# A nanobody against a bacterial nucleotidyl transferase domain

The nanobody covered a mixed surface on its target, a bacterial polymerase nucleotidyl transferase domain-containing protein. Strands and an adjoining loop presented a cluster of acidic side chains, a helix offered a pair of lysines, and aliphatic and aromatic residues provided places to pack. Every structure and binding outcome described here was computed, and none was measured.

Target sequence: MNIEELKPQIIERLKFLQPDKIILFGSYAYGTPTKESDIDLFLIKNSNIENIRELKVQAKLKLRDLISKYKIGFDILISSEDFVNSREDYFYKIDILQNGKVIYE

Starting nanobody sequence: QVQLQESGGGLVQAGGSLRLSCTTSGFTISDYAGSWFRQAPGEEREFVGRITIDGDFTRYADSVKGRFTISRDNAKNTFYLQMNSLKTEDTAVYYCAAGRLSGRYNYWGQGTQVTVSS

Modelled complex:
């Protein structure tokens, strides 16, 4: 499985959520992915974010054919830009903001 | 000291079953994916399986596929490994790990011994 081939397919399926950004992070962005790796995505969404749980359910539904075709899982997190920028911990500062790869904006 | 703690290991006859638990009081697992590894003496640590943060996808090493099942119960702050149809080659120390992204684990357990006798 080639992540560069998969990126456009991910973007096409997730655009309906009208995210402000899609950030790829983890081993597929800045590590060495293995057959054990899932795809890690962080969606920045600044409006219509009242029900993050429902947004994640809809995102997973749109990705189901890719999960089946490539036999790979997706870990999806969704937050506003203000929330992410307010965080001081390593995960948000380094894994997401510094090292994450914006694949859609 | 914040870490994961495995339990449920022990001695079991081949063909039998065990359920391992992995829990912590030091953090909430709901934002973490869970992974299981095992290591027999003199061998490299082997990936066993992984469950996504939301619990909607699991993957397994070929050697355990169809026999082992990973699950999670966020209300109990616990990951599980159900091991069925155990074989002597499943004998190992089993470790759980938690991470928020693939390839980097924030927390590890100390391991629990599983011994499968013929």
């Amino acid at each position: 499985m080639n992540i560069e081939e998969l990126k456009p397919q991910i973007i096409e399926r997730l655009k309906f959520l009208q995210p402000d950004k899609i950030i790829l992070f983890g081993s597929y962005a800045y590590g060495t992915p293995t057959k054990e790796s899932d795809i890690d995505l962080f969606l920045i969404k600044n409006s219509n974010i009242e029900n993050i749980r429902e947004l994640k359910v809809q995102a997973k539904l749109k990705l189901r054919d890719l999960i089946s075709k490539y036999k790979i899982g997706f870990d999806i997190l969704i937050s506003s830009e203000d929330f992410v920028n307010s965080r001081e911990d390593y995960f948000y500062k380094i894994d997401i903001l510094q090292n994450g790869k914006v694949i859609y904006e | 000291q914040v870490q994961l703690q495995e339990s449920g290991g022990g001695l079991v006859q081949a063909g039998g079953s065990l359920r391992l638990s992995c829990t912590t009081s030091g953090f909430t697992i709901s934002d973490y994916a869970g992974s299981w590894f095992r290591q027999a003496p003199g061998e490299e640590r082997e990936f066993v399986g992984r469950i996504t943060i939301d619990g909607d996808f699991t993957r397994y090493a070929d050697s355990v596929k169809g026999r082992f099942t990973i699950s999670r119960d966020n209300a109990k702050n616990t990951f599980y490994l159900q091991m069925n149809s155990l074989k002597t080659e499943d004998t190992a120390v089993y470790y759980c790990a938690a991470g928020r992204l693939s390839g980097r684990y924030n927390y590890w357990g100390q391991g629990t011994q599983v011994t499968v006798s013929s």

Numbering is sequential along each chain and follows no antibody scheme. In the starting model, the nanobody's CDR2 loop set R50 and R59 against the target's acidic cluster, D54 and D56 against the lysines, and F57 against a patch around target I67. CDR3 residues 100, 101, 102 and 104 covered the region around target F25, D40, F91 and D95. Every mutation was made in the nanobody, and each design was built from and compared with the best design so far.

## The lysine helix and the CDR3 contacts

The first design combined D to S at position 56 with R to T at position 104, and the modelled interaction got much weaker. D56 had formed a salt bridge with target K60, while R104 had paired with target D95 and rested against Y90. The variant could not be placed reliably on the target. Removing two complementary charges was a plausible cause, although their separate costs were unknown.

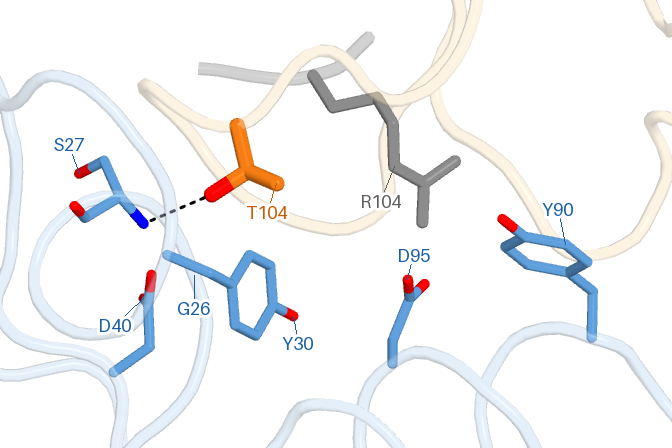
R to T at position 104, with the old side chain in gray, the new one in orange, and target residues including Y90 and D95 in blue. Here and below, any dashes link polar atoms that lie close in one sampled model; some don't hold up in repeat predictions, and the text doesn't count them.

With L to M at position 101 and N to D at position 106, predicted affinity was higher. The flexible methionine kept leucine's contacts with target F25, G26 and D95 and exchanged F91 for D40. Position 106 made no consistent contact in either form. Elsewhere, nanobody I53 reached target L77, and R100 gained a salt bridge with target D89. CDR3 may have settled into a better fit, but neither mutation was tested alone. Both were carried forward.

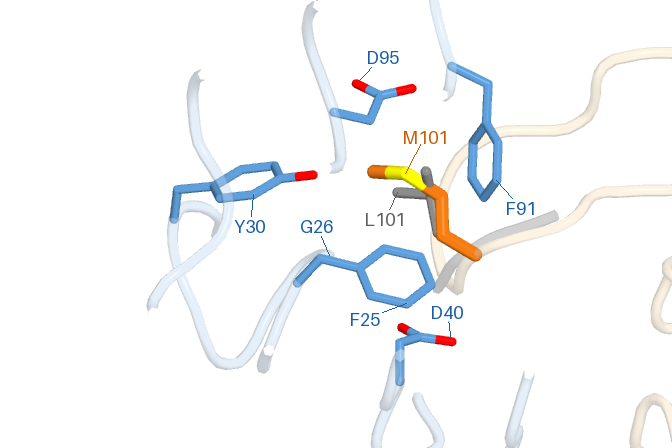
L to M at position 101, beside target F25, G26, D40, F91 and D95.

S to N at position 102 reduced predicted binding. Serine had lain against target S37, with one hydrogen bond to the backbone of D38 and another from its own backbone to D40. Asparagine kept these and added packing on D38 and a side-chain hydrogen bond to D40. The contacts therefore did not explain the loss, though a larger polar group may have been costly to bury.

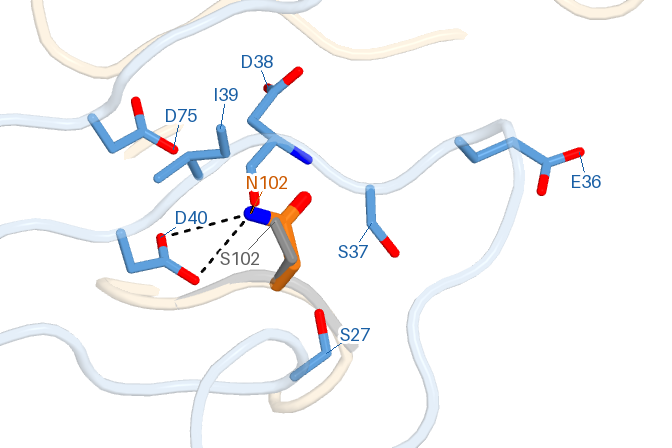
S to N at position 102, with target S37, D38 and D40.

## CDR2 positions 57 and 56

F to V at position 57 was predicted to be very damaging. The phenylalanine ring had spread across target I67, K71, I72 and G73, whereas valine reached only I67 and G73. Both side chains are hydrophobic, so this patch appeared to need the reach and broad face of the ring as well.

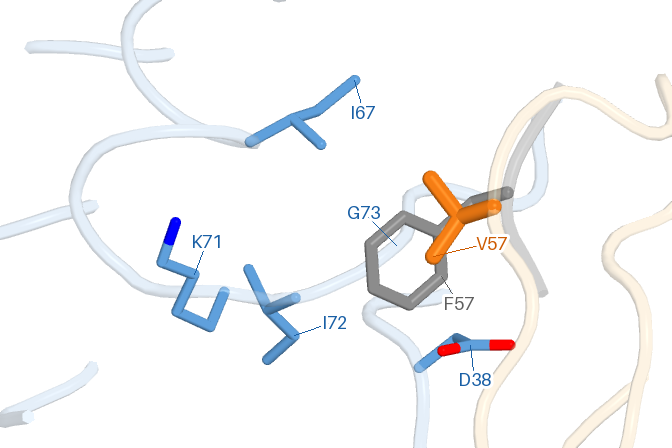
F to V at position 57, with target I67, K71, I72 and G73.

After D to R at position 56, predicted affinity was far lower. Aspartate had packed against target K60 and paired with its charge, and the arginine variant had no dependable binding pose. A long, positive side chain beside that lysine probably brought repulsion and crowding.

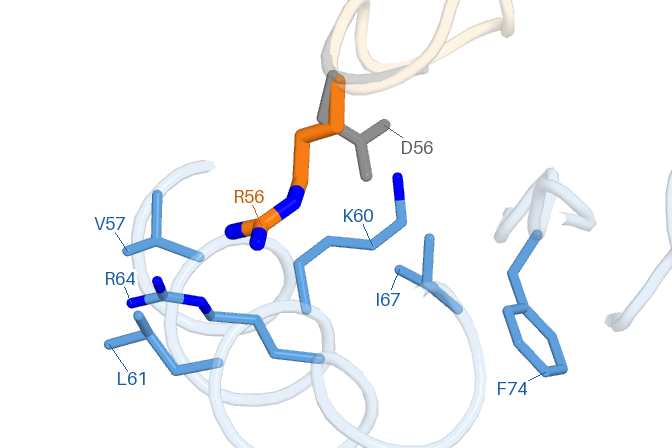
D to R at position 56, with the variant laid onto the earlier design's pose near target K60, L61 and R64.

## Packing and hydrogen bonds across CDR3 and CDR2

Pairing R to Y at position 100 with S to E at position 102 greatly reduced predicted binding. R100 had bridged to target D89 and leaned on F91, and S102 had hydrogen bonded with target D38 and D40. The new complex was too uncertain to read. One mutation removed a positive charge and the other added a negative one, so either could have been unsuited to these acidic surroundings.

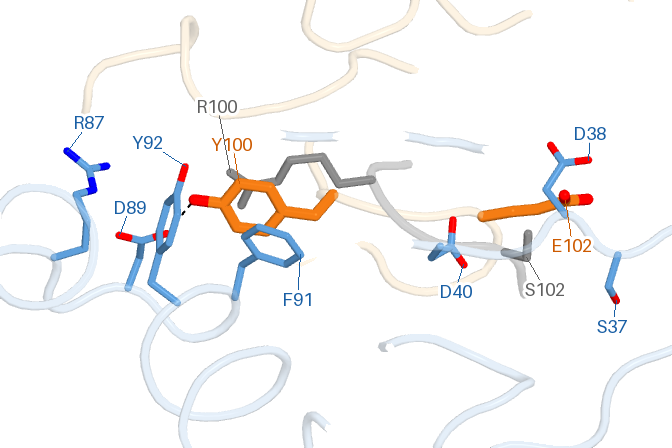
R to Y at position 100 and S to E at position 102, with target D38, D40, D89 and F91.

T to N at position 52 made the modelled interaction weaker. Threonine's packing against target D75 gave way to a hydrogen bond with the backbone of target F74, and nanobody D56 stopped packing on target K60. The new bond apparently did not repay the loss of close fit.

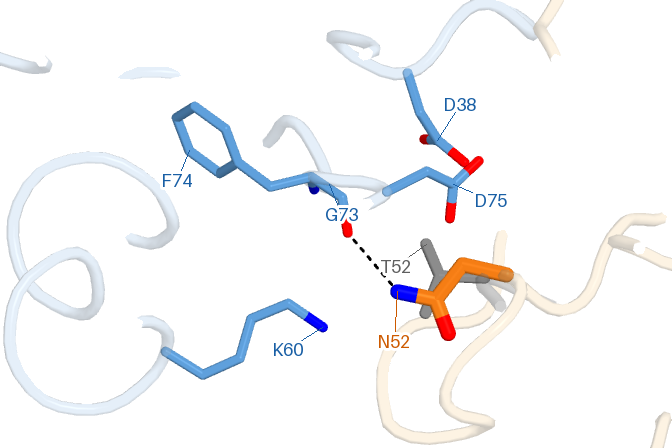
T to N at position 52, near target K60, F74 and D75.

The design with F to M at position 57 and R to W at position 104 had much lower predicted affinity. It gave up both the ring that covered the target's I67 patch and the charge that paired with target D95. No trustworthy pose emerged to show whether methionine or tryptophan could replace any of those contacts, and the loss could not be divided between them.

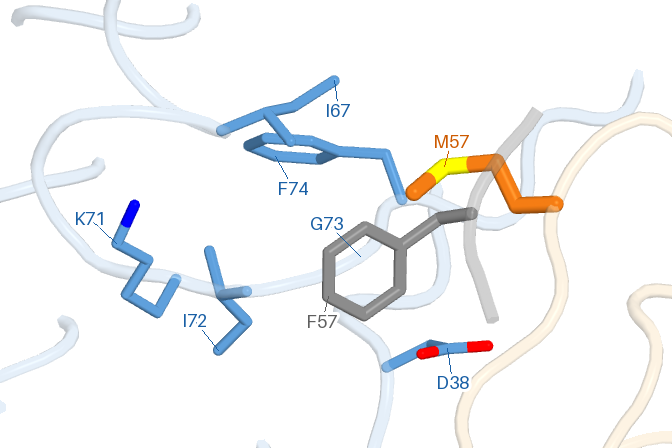
F to M at position 57, beside target I67, K71, I72 and G73.

D to E at position 54 was predicted to be tolerated, with binding about unchanged. Aspartate had formed salt bridges with target K56 and K60; the longer glutamate lay against both but bridged only to K56. Nanobody D31 also gained a salt bridge with target K56, T52 packed on target G73, and Y105 hydrogen bonded to target E36. Gains and losses seemed to balance, and the mutation was not kept.

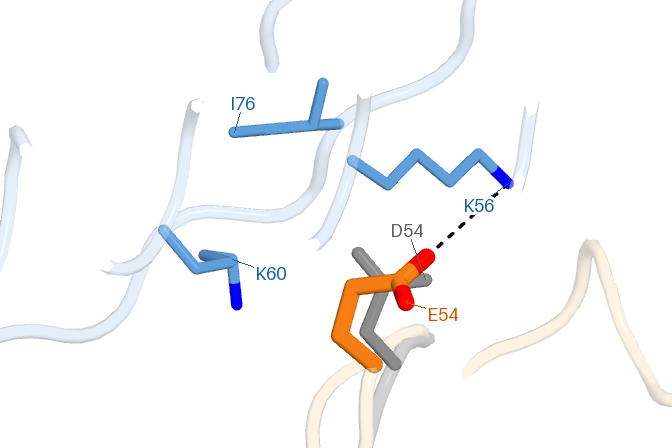
D to E at position 54, with target K56, K60 and I76.

## The target's aromatic helix and its neighbors

On its own, R to Y at position 100 made the modelled interaction much weaker. Arginine had supplied both a charge for target D89 and a surface for F91, and with tyrosine the nanobody's placement became uncertain. This mutation was thus enough to account for the earlier loss in combination with E102, leaving the effect of that glutamate unresolved.

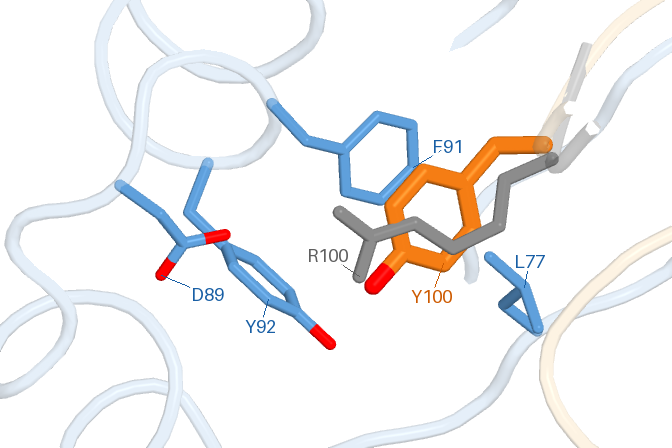
R to Y at position 100, near target L77, D89, F91 and Y92.

R to L at position 100 also sharply reduced predicted binding. Leucine still touched target F91 but could not form the salt bridge with D89. Together with the tyrosine result, this suggested that nonpolar contact was insufficient here, and that arginine's charge or reach mattered.

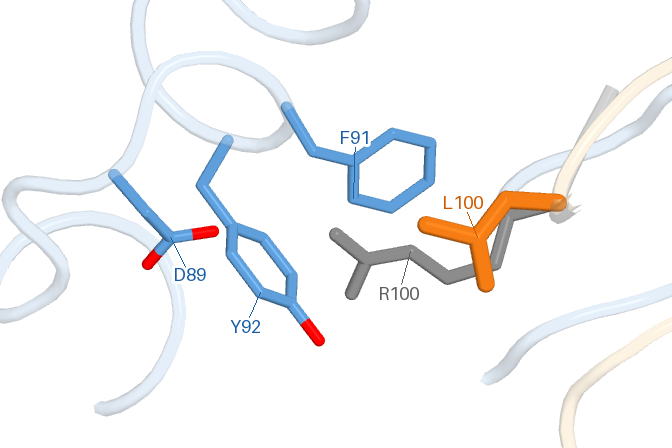
R to L at position 100, with target D89, F91 and Y92.

Combining D to G at position 54 with R to K at position 104 was predicted to be advantageous. Glycine gave up the salt bridges to target K56 and K60 and only grazed K60, while nanobody D31 took up pairing with K56. Lysine kept the bridge to target D95 without arginine's packing on Y90. Nanobody T52 shifted from target D75 to G73, and M101 lost contact with target G26. These contacts did not readily explain the gain, although glycine may have let CDR2 relax. Neither mutation could be credited alone, and both were carried forward.

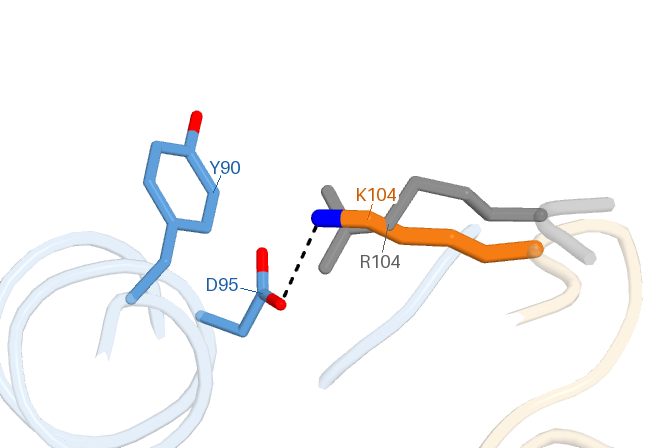
R to K at position 104, with target Y90 and D95.

## CDR2 at the acidic cluster

With R to N at position 50 and R to H at position 59, predicted affinity was far lower. R50 had bridged target D38 and D75. R59 had also paired with D38, while resting on target E36 and hydrogen bonding to the backbones of K35 and S37. The variant lacked a reliable pose, probably because shorter, largely neutral side chains could not sustain this network.

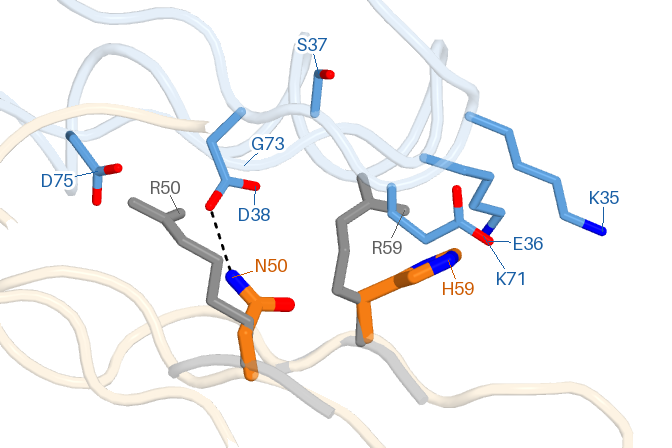
R to N at position 50 and R to H at position 59, with target K35, E36, S37, D38 and D75.

R to K at position 50, together with G to E at position 54, was predicted to be very damaging. Lysine retained both salt bridges and packed on target D38, but nanobody R59 lost its hydrogen bond to the backbone of target S37. E54 lay against target K56 and K60 and came close to the like charge of D75. Nanobody T52 and M101 regained contact with target D75 and G26, respectively. Repulsion or a disturbed arginine network could have been responsible; glutamate had been tolerated in place of aspartate earlier, but in a different background.

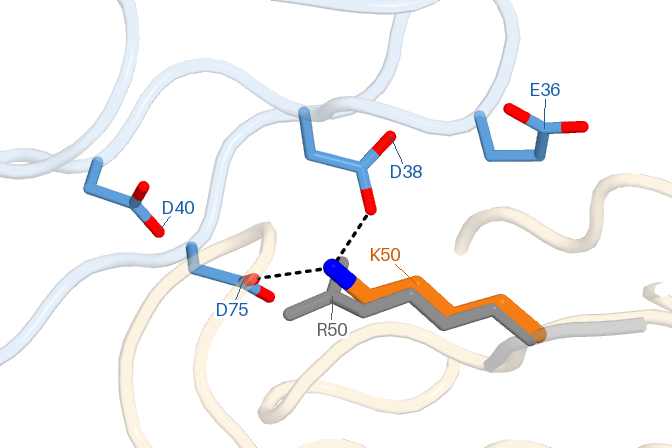
R to K at position 50, beside target E36, D38, D40 and D75.

The modelled interaction got much weaker after I to R at position 53 and R to D at position 59. I53 had packed on target D75 and L77, with a hydrogen bond from its backbone to D75, and R59 had engaged the target loop from K35 to D38. No convincing complex was obtained. Aspartate was probably repelled by that acidic loop, and arginine may have fitted poorly in isoleucine's place.

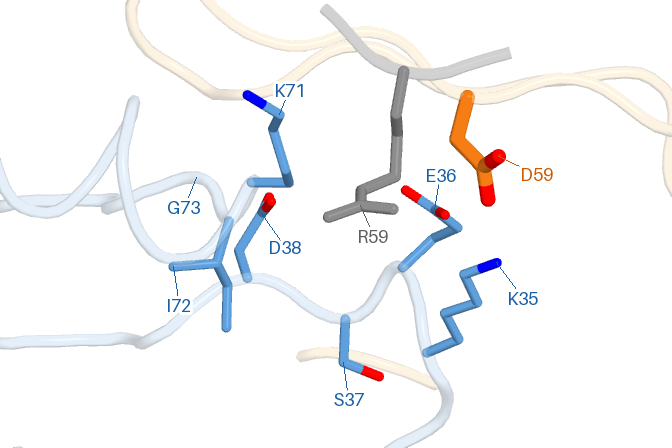
R to D at position 59, with target K35, E36, S37 and D38.

## CDR1

I to F at position 29 improved predicted binding. Neither side chain made lasting contact with the target, and the contact gained was elsewhere, between nanobody S102 and target D38. The larger ring may have acted indirectly by supporting the nanobody's loops, although the contacts did not establish this. F29 was carried forward.

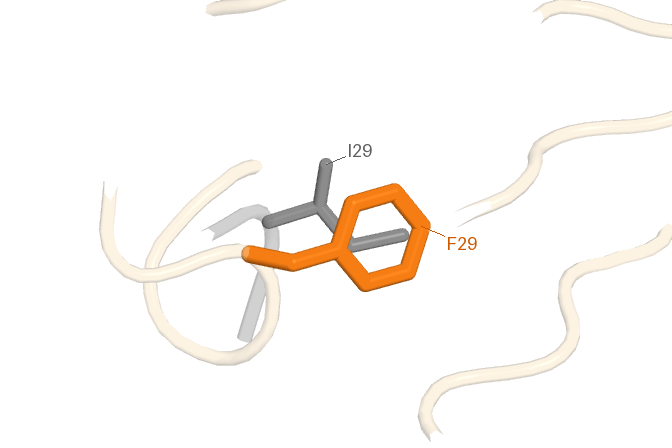
I to F at position 29, with no target residue close enough to be drawn.

## Polar contacts around target D38 and D95

For S to A at position 102 plus K to L at position 104, predicted affinity was much lower. S102 had nestled against target S37 and D38 and hydrogen bonded with D38 and D40, while K104 had paired with target D95. The variant's position on the target was unresolved. Losing the hydroxyl, the charge or both probably left polar target groups without partners.

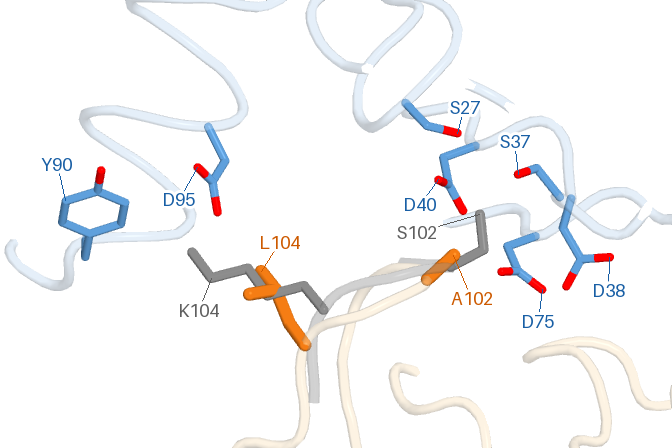
S to A at position 102 and K to L at position 104, with target S37, D38, D40 and D95.

R to Q at position 59 greatly reduced predicted binding. Arginine had packed on target K35 and E36, bonded to the backbones of K35 and S37, and formed a salt bridge with D38. Glutamine can donate hydrogen bonds, yet it yielded no well-defined pose, suggesting that this loop needed arginine's length and charge.

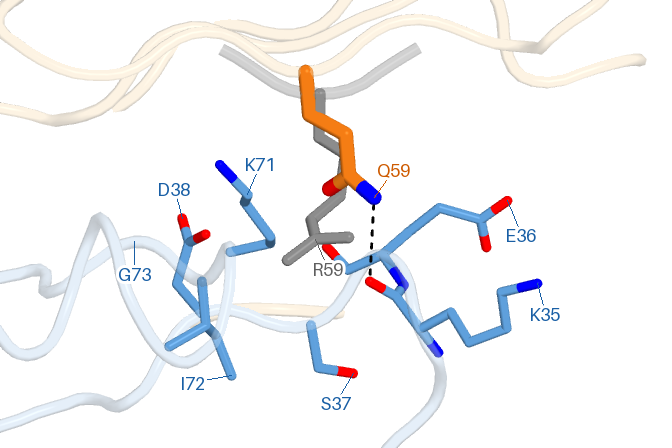
R to Q at position 59, near target K35, E36, S37 and D38.

## The whole interface

The best design overall carried I to F at position 29, D to G at position 54, L to M at position 101, R to K at position 104 and N to D at position 106. Its predicted affinity was far higher than that of the starting nanobody, and its interface was modelled with confidence.

Final nanobody sequence: QVQLQESGGGLVQAGGSLRLSCTTSGFTFSDYAGSWFRQAPGEEREFVGRITIGGDFTRYADSVKGRFTISRDNAKNTFYLQMNSLKTEDTAVYYCAAGRMSGKYDYWGQGTQVTVSS

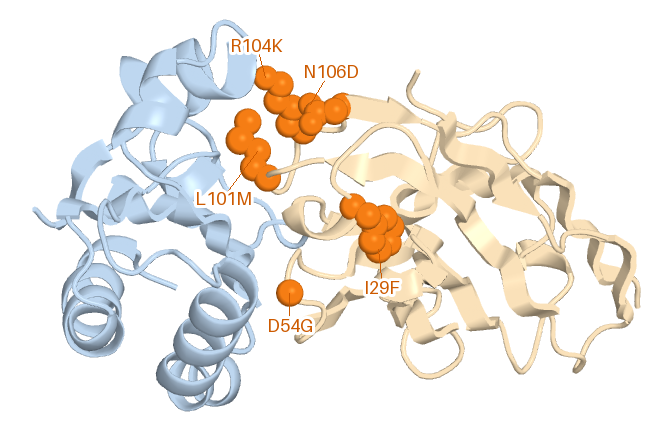
The final complex, with the target in pale blue, the nanobody in pale orange and the side chains that differ from the start as orange spheres.

The predictions favored positive side chains facing the target's acids: arginines at nanobody positions 50 and 59 for the cluster around target D38 and D75, and lysine or arginine at 104 for target D95. Arginine was also preferred at 100, beside target F91, although its salt bridge to D89 was absent from the final model. Packing was best served by a broad aromatic ring at 57, threonine at 52 and a small hydroxyl-bearing residue at 102, with hydrophobic side chains at 53 and 101 covering target L77 and F25. Aspartate suited position 56, next to target K60, whereas 54 did not need an acid. Phenylalanine was favored at 29 without steady target contact.

The predictions disfavored removing the charge at nanobody position 59 or 100, reversing it at 56, shrinking the side chain at 57, and placing asparagine at 52 or 102, even though it added a hydrogen bond at each.